The target is a bacterial YgiT-type zinc finger domain-containing protein: MSDPCPFCGHQQMDSKQVEYIHRSGEQLMVVTEVPCLECEFCGERYFEAKVLKRIEADFEAIQSGARKPVKTIQAPVEAYSSL

The starting design is a 75-residue minibinder: SKFHFPEHIYIIIGRLLADITGDDKFPVGENAAEIYAEKAKDPEVREKTLALLKAEGKTEAYEAFKAIADDVLAQ

Folding the sequences together gives this model.
Amino acid sequence: MSDPCPFCGHQQMDSKQVEYIHRSGEQLMVVTEVPCLECEFCGERYFEAKVLKRIEADFEAIQSGARKPVKTIQAPVEAYSSL
Amino acid sequence: SKFHFPEHIYIIIGRLLADITGDDKFPVGENAAEIYAEKAKDPEVREKTLALLKAEGKTEAYEAFKAIADDVLAQ
């Protein structure tokens, strides 16, 4: 029996792999296949400490140049007021 | 939530809270501040987390968690 959702109390949480977009200022990092628990009722997603630590370490390593990402993508940026 | 900090800030706070509390389920999204506010209600957890954030030099995360904690104490 799993623990209830910390946010809403629902008893059912699904184990999933999700895409996480790490944002810090103007920098983005996309991390795919991130394991989490997602509440079946409210949709809130929860991550283990080891997952959080790995994402933080990866972001810092990429920012410092100690690690190269698997690939990069370009993303257009639009201001709503210019549409 | 009234607090909208960048997700990398919640990651830093969450991993420290995990070490302090033993909990291993932490959000980083739009409702994360509400979960972290619950943790900040315990004065020992609150003070230890702030101290560790400062000791690590995580100034932005320190200010974010302090804002959450101050709001808890004001209620």

The site on the target includes a strand carrying E44, R45 and Y46, a loop with F47 and E48, and a helix bearing A49, L52, K53, E56 and E60. Target residues Y20, H22 and R23 add more strand surface, and D3, P6 and F7 lie in a loop. The binder meets this site mainly with helix 1, helix 2 and the loop between them. Structures and outcomes alike are computed, not measured, with each effect drawn from a comparison of predicted interfaces.

Each mutant is made from the running best, initially the starting design, and compared with it.

What does D24L+N31G do? Predicted affinity is far lower. In the binder's loop, D24 touches target E48 and hydrogen-bonds to the backbone of target A49, while N31 in helix 2 rests against target F7 and hydrogen-bonds to target E44. Neither new side chain can form such bonds, and glycine may loosen the helix. The mutant has no reliable modelled pose, and the two effects cannot be separated.

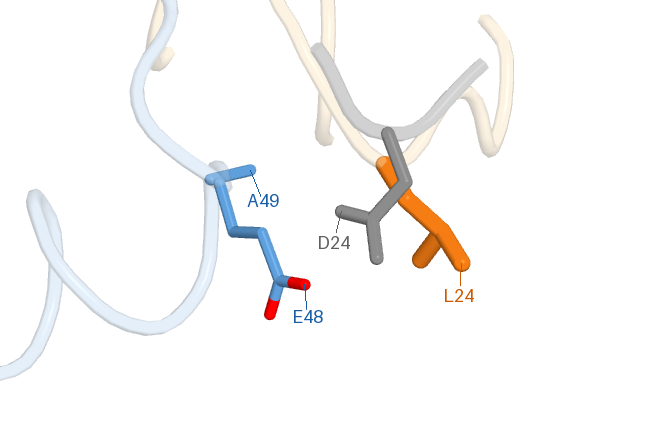
D24L beside target E48 and A49, with the old side chain gray, the new one orange and target residues blue. Only one of the repeated predictions is pictured each time, with dashes for its possible hydrogen bonds; some don't hold up in repeat predictions, and the text doesn't count them.

How does E7Y, in helix 1, fare? It lowers predicted affinity. The glutamate lies against target Y20, and although a tyrosine might seem a natural partner for that ring, the mutant cannot be placed with confidence. Added bulk or lost charge could be responsible.

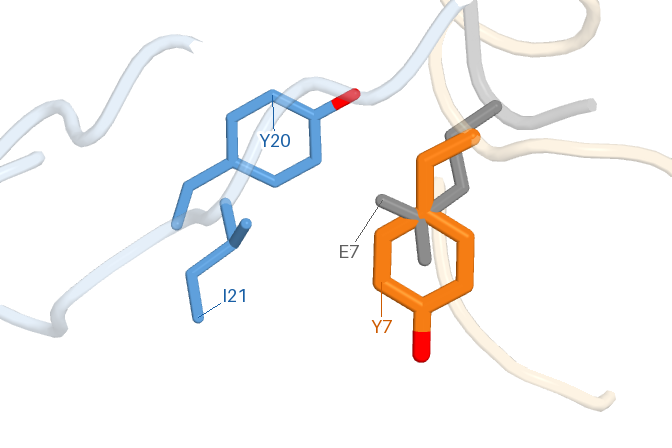
E7Y with target Y20 and I21.

What about the next position, with H8N? Predicted affinity is about the same, so H8 stays. The histidine touches target H22 and S24 and hydrogen-bonds to S24 and the R23 backbone. Asparagine keeps these partners, bonding to R23 through its own backbone, and binder E7 gains a salt bridge to target R23. A compact polar residue apparently serves as well as the ring.

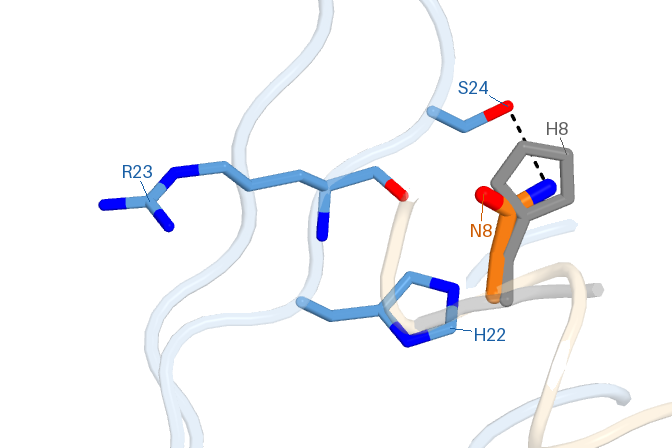
H8N with target H22, R23 and S24.

What follows from I12K, also in helix 1? The mutant has far lower predicted affinity. Isoleucine sits against target E56, with which lysine could in principle form a salt bridge, but no dependable pose emerges. The position may need nonpolar packing more than a complementary charge.

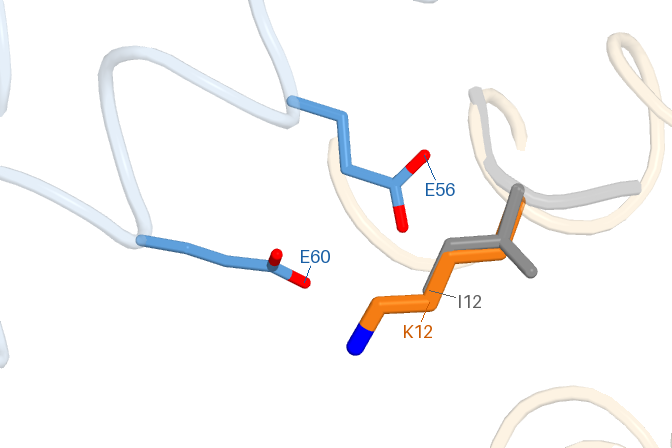
I12K laid onto the earlier design's pose, with target E56 and E60.

How does helix 2 respond to N31K? Predicted affinity falls sharply, and the binder's placement becomes uncertain. Asparagine both touches target F7 and hydrogen-bonds to target E44. Lysine suits the charge of E44, but is probably too long to reproduce that short-range fit.

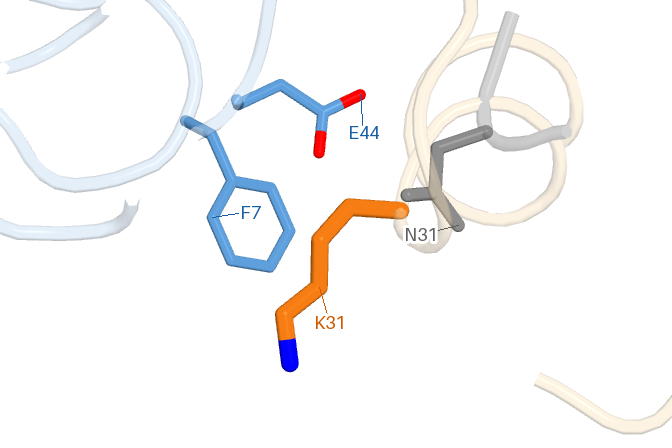
N31K with target F7 and E44.

What happens with P27K, in the connecting loop? Predicted affinity is much lower. Proline nestles against E44 and Y46 on the target strand, and its ring restricts the binder's backbone. The lysine mutant yields no trustworthy complex, which suggests that an opposite charge near target E44 cannot replace that shape.

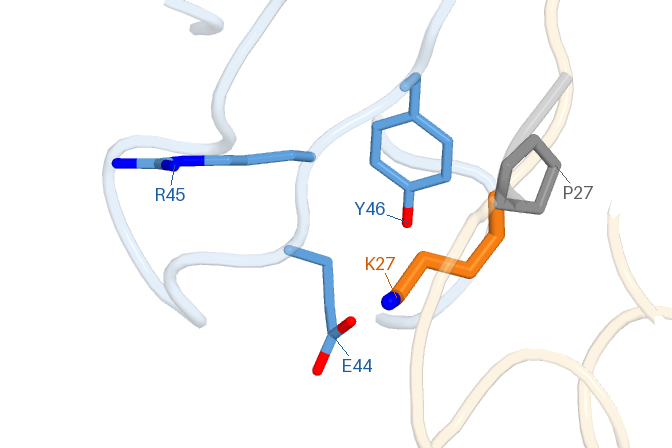
P27K with target E44, R45 and Y46.

And the pair R15D+P27Q? It leaves predicted affinity far lower, with no well-defined pose. Binder R15, in helix 1, lies along target K53 and forms a salt bridge with target E56, which aspartate would be expected to repel. Glutamine meanwhile removes the proline ring from target E44 and Y46. Either substitution could account for the loss.

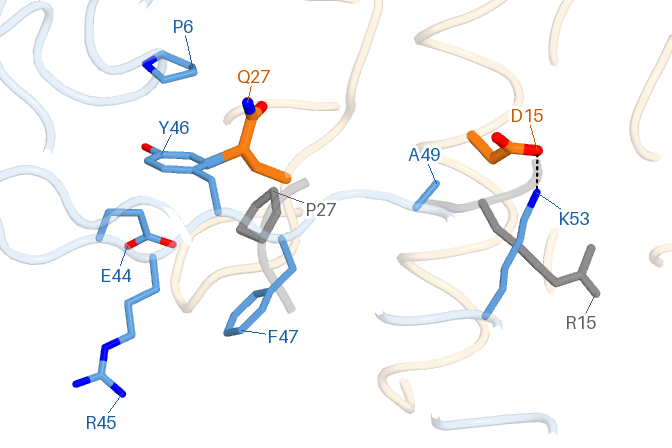
R15D+P27Q with target residues including E44, Y46, A49 and K53.

What does the nonpolar substitution P27L give? Predicted affinity is again far lower. Leucine could offer a hydrophobic surface to target Y46, yet the mutant finds no convincing placement. Since lysine and leucine both fare badly alone, proline's rigid, compact ring is probably what matters.

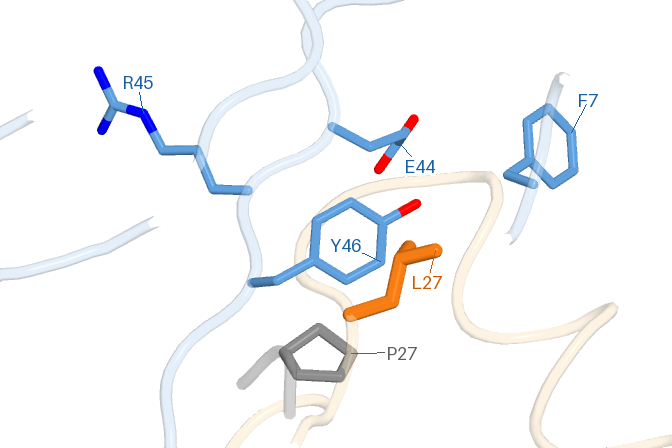
P27L with target F7, E44, R45 and Y46.

How does I11A, in helix 1, compare? Predicted affinity is far higher, and this mutant becomes the running best. Isoleucine touches target Y20, L52 and I55, whereas alanine here reaches only L52. Elsewhere, binder H8 shifts its packing from target S24 to R23, binder F26 gains contact with target A49, and the backbone of binder G29 hydrogen-bonds to target E44. The smaller, helix-favoring residue may relieve crowding and let the loop settle against the target.

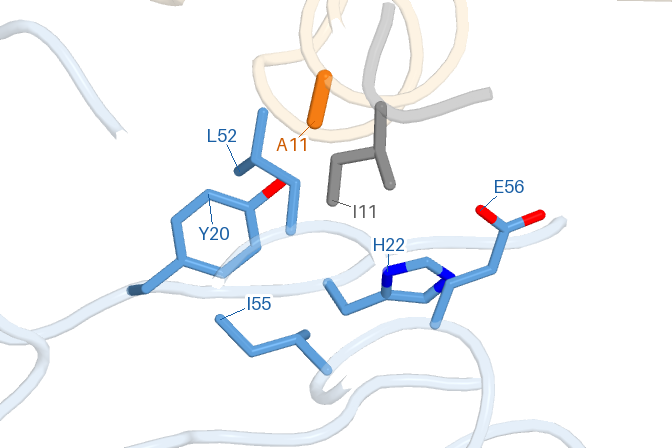
I11A with target Y20, H22, L52, I55 and E56.

With A11 in place, what does L16V do? Predicted affinity hardly moves, and L16 is retained. Neither residue at this helix 1 position makes a lasting contact with the target. Binder D24 loses its hydrogen bond to target A49 along with its contact with the like-charged target E48, so these interactions may be minor or may offset each other.

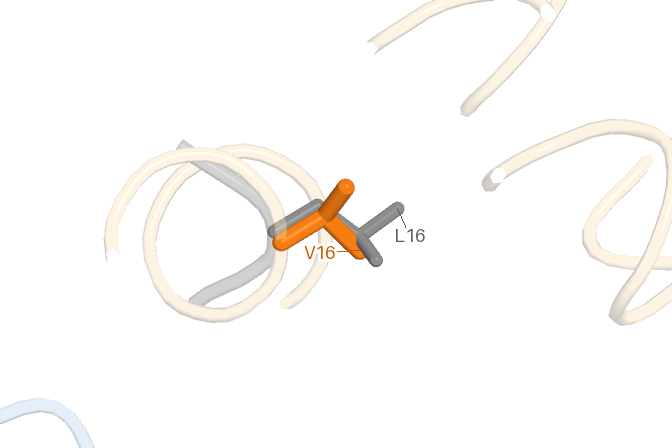
L16V, with no target residue close enough to be drawn.

What is the effect of H8R? It brings a large drop in predicted affinity. In the running best, histidine fits against target H22 and R23 and hydrogen-bonds to the R23 backbone, while the arginine mutant cannot be reliably positioned. Given that asparagine is tolerated in the starting design, arginine's length or charge is the likely difficulty.

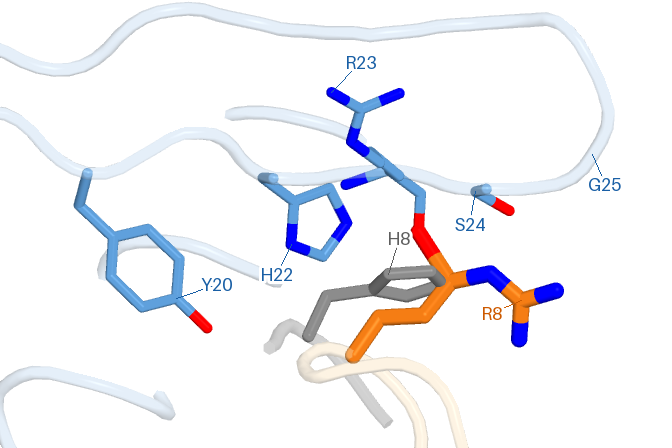
H8R with target Y20, H22, R23, S24 and G25.

How does the loop take D24E? Predicted affinity is essentially unchanged, and D24 stays. Aspartate hydrogen-bonds to the backbone of target A49 but sits close to the negative target E48. The longer glutamate only grazes target F47, E48 and A49, again suggesting that the aspartate's contacts bring little net benefit.

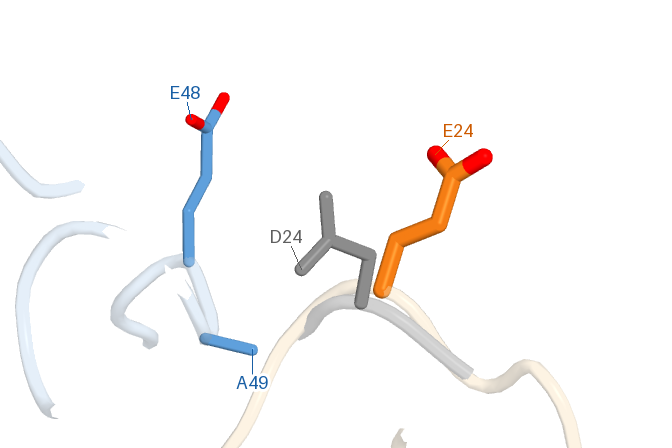
D24E with target E48 and A49.

What comes of two loop substitutions, D23E+V28L? Predicted affinity is higher, and both are carried forward. Binder position 23 has no persistent target contact before or after, while leucine, like valine, lies against target Y20 and F47. Binder I12 also gains contact with target H22, and binder K25 with target L37. Leucine may fill the space by the aromatic rings better, although neither substitution is tested alone.

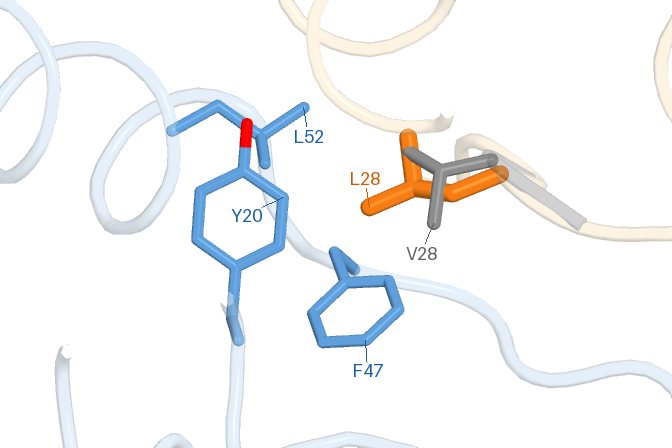
V28L with target Y20 and F47.

Where does F26V, in the same loop, lead? It raises predicted affinity and joins the running best. Valine keeps the backbone-to-backbone hydrogen bond with target F47 and the contact with target L52, but gives up target A49. Binder L28 now reaches L52 too, and binder K25 trades target L37 for P6. Some packing is lost, between binder E7 and target Y20 and between binder R15 and target E56. A plausible reading is that a smaller, strand-favoring residue seats the loop more comfortably.

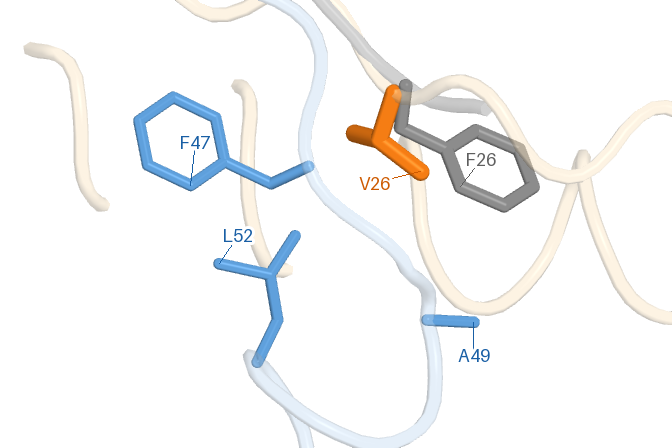
F26V with target F47, A49 and L52.

What does shortening a loop side chain with E30D do? Predicted affinity stays level, so E30 remains. Both acids merely brush target E44, which suggests that their length matters little. Binder V26 picks up packing against target F47 without evident benefit.

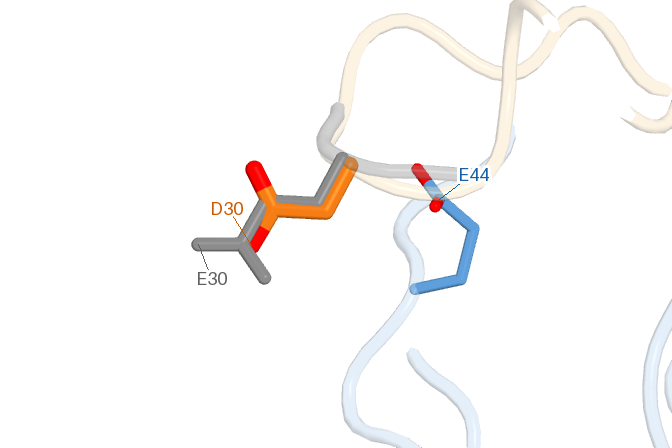
E30D with target E44.

How does L28V+A55E turn out? There is little change in predicted affinity, and neither substitution is kept. Leucine touches target Y20, F47 and L52, whereas valine lies against target R45 and F47 and makes backbone hydrogen bonds to target E44 and R45. Binder position 55, in helix 3, has no stable target contact with either residue. The new bonds may compensate for lost packing, but contacts also shift at binder E7, H8 and D24, and the pair does not isolate valine's effect.

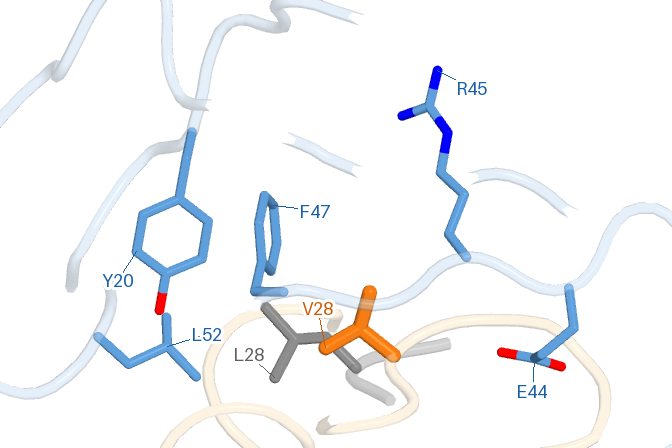
L28V with target Y20, E44, R45, F47 and L52.

The best design overall carries I11A+D23E+F26V+V28L, and its predicted affinity is far higher than that of the start: SKFHFPEHIYAIIGRLLADITGEDKVPLGENAAEIYAEKAKDPEVREKTLALLKAEGKTEAYEAFKAIADDVLAQ

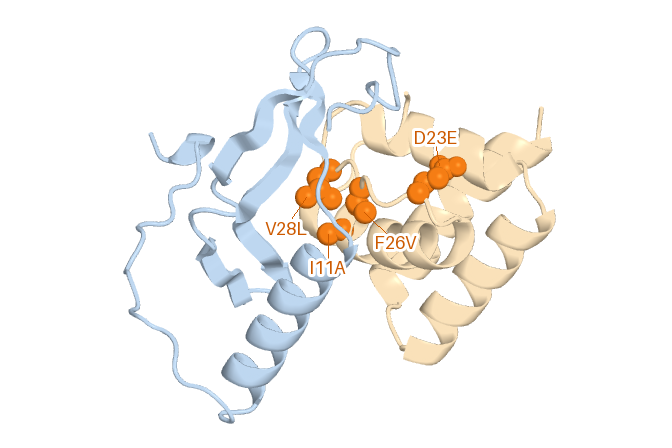
The final complex, with the target pale blue, the binder pale orange and the side chains that differ from the start as orange spheres.

Against this target, the predictions favor a binder loop that fits closely along target residues E44 to F47. In that loop, they prefer valine to phenylalanine at 26 and proline at 27, with a nonpolar residue at 28 facing target Y20, F47 and L52. The backbones of binder V26 and G29 hydrogen-bond to target F47 and E44, respectively. In the binder's helices, the predictions favor a small residue at 11, histidine or asparagine at 8, isoleucine over lysine at 12, and asparagine at 31, which joins E34 and I35 around target F7.

The modelled interface also pairs binder R15 with target E56, binder D19 with target K53, binder K25 with target D3, and binder K58 with target E56 and E60, though no mutant tests these salt bridges singly. The predictions argue against replacing binder P27, against tyrosine at 7 or arginine at 8, and against placing lysine at 12, 27 or 31 simply because an acidic target residue is near.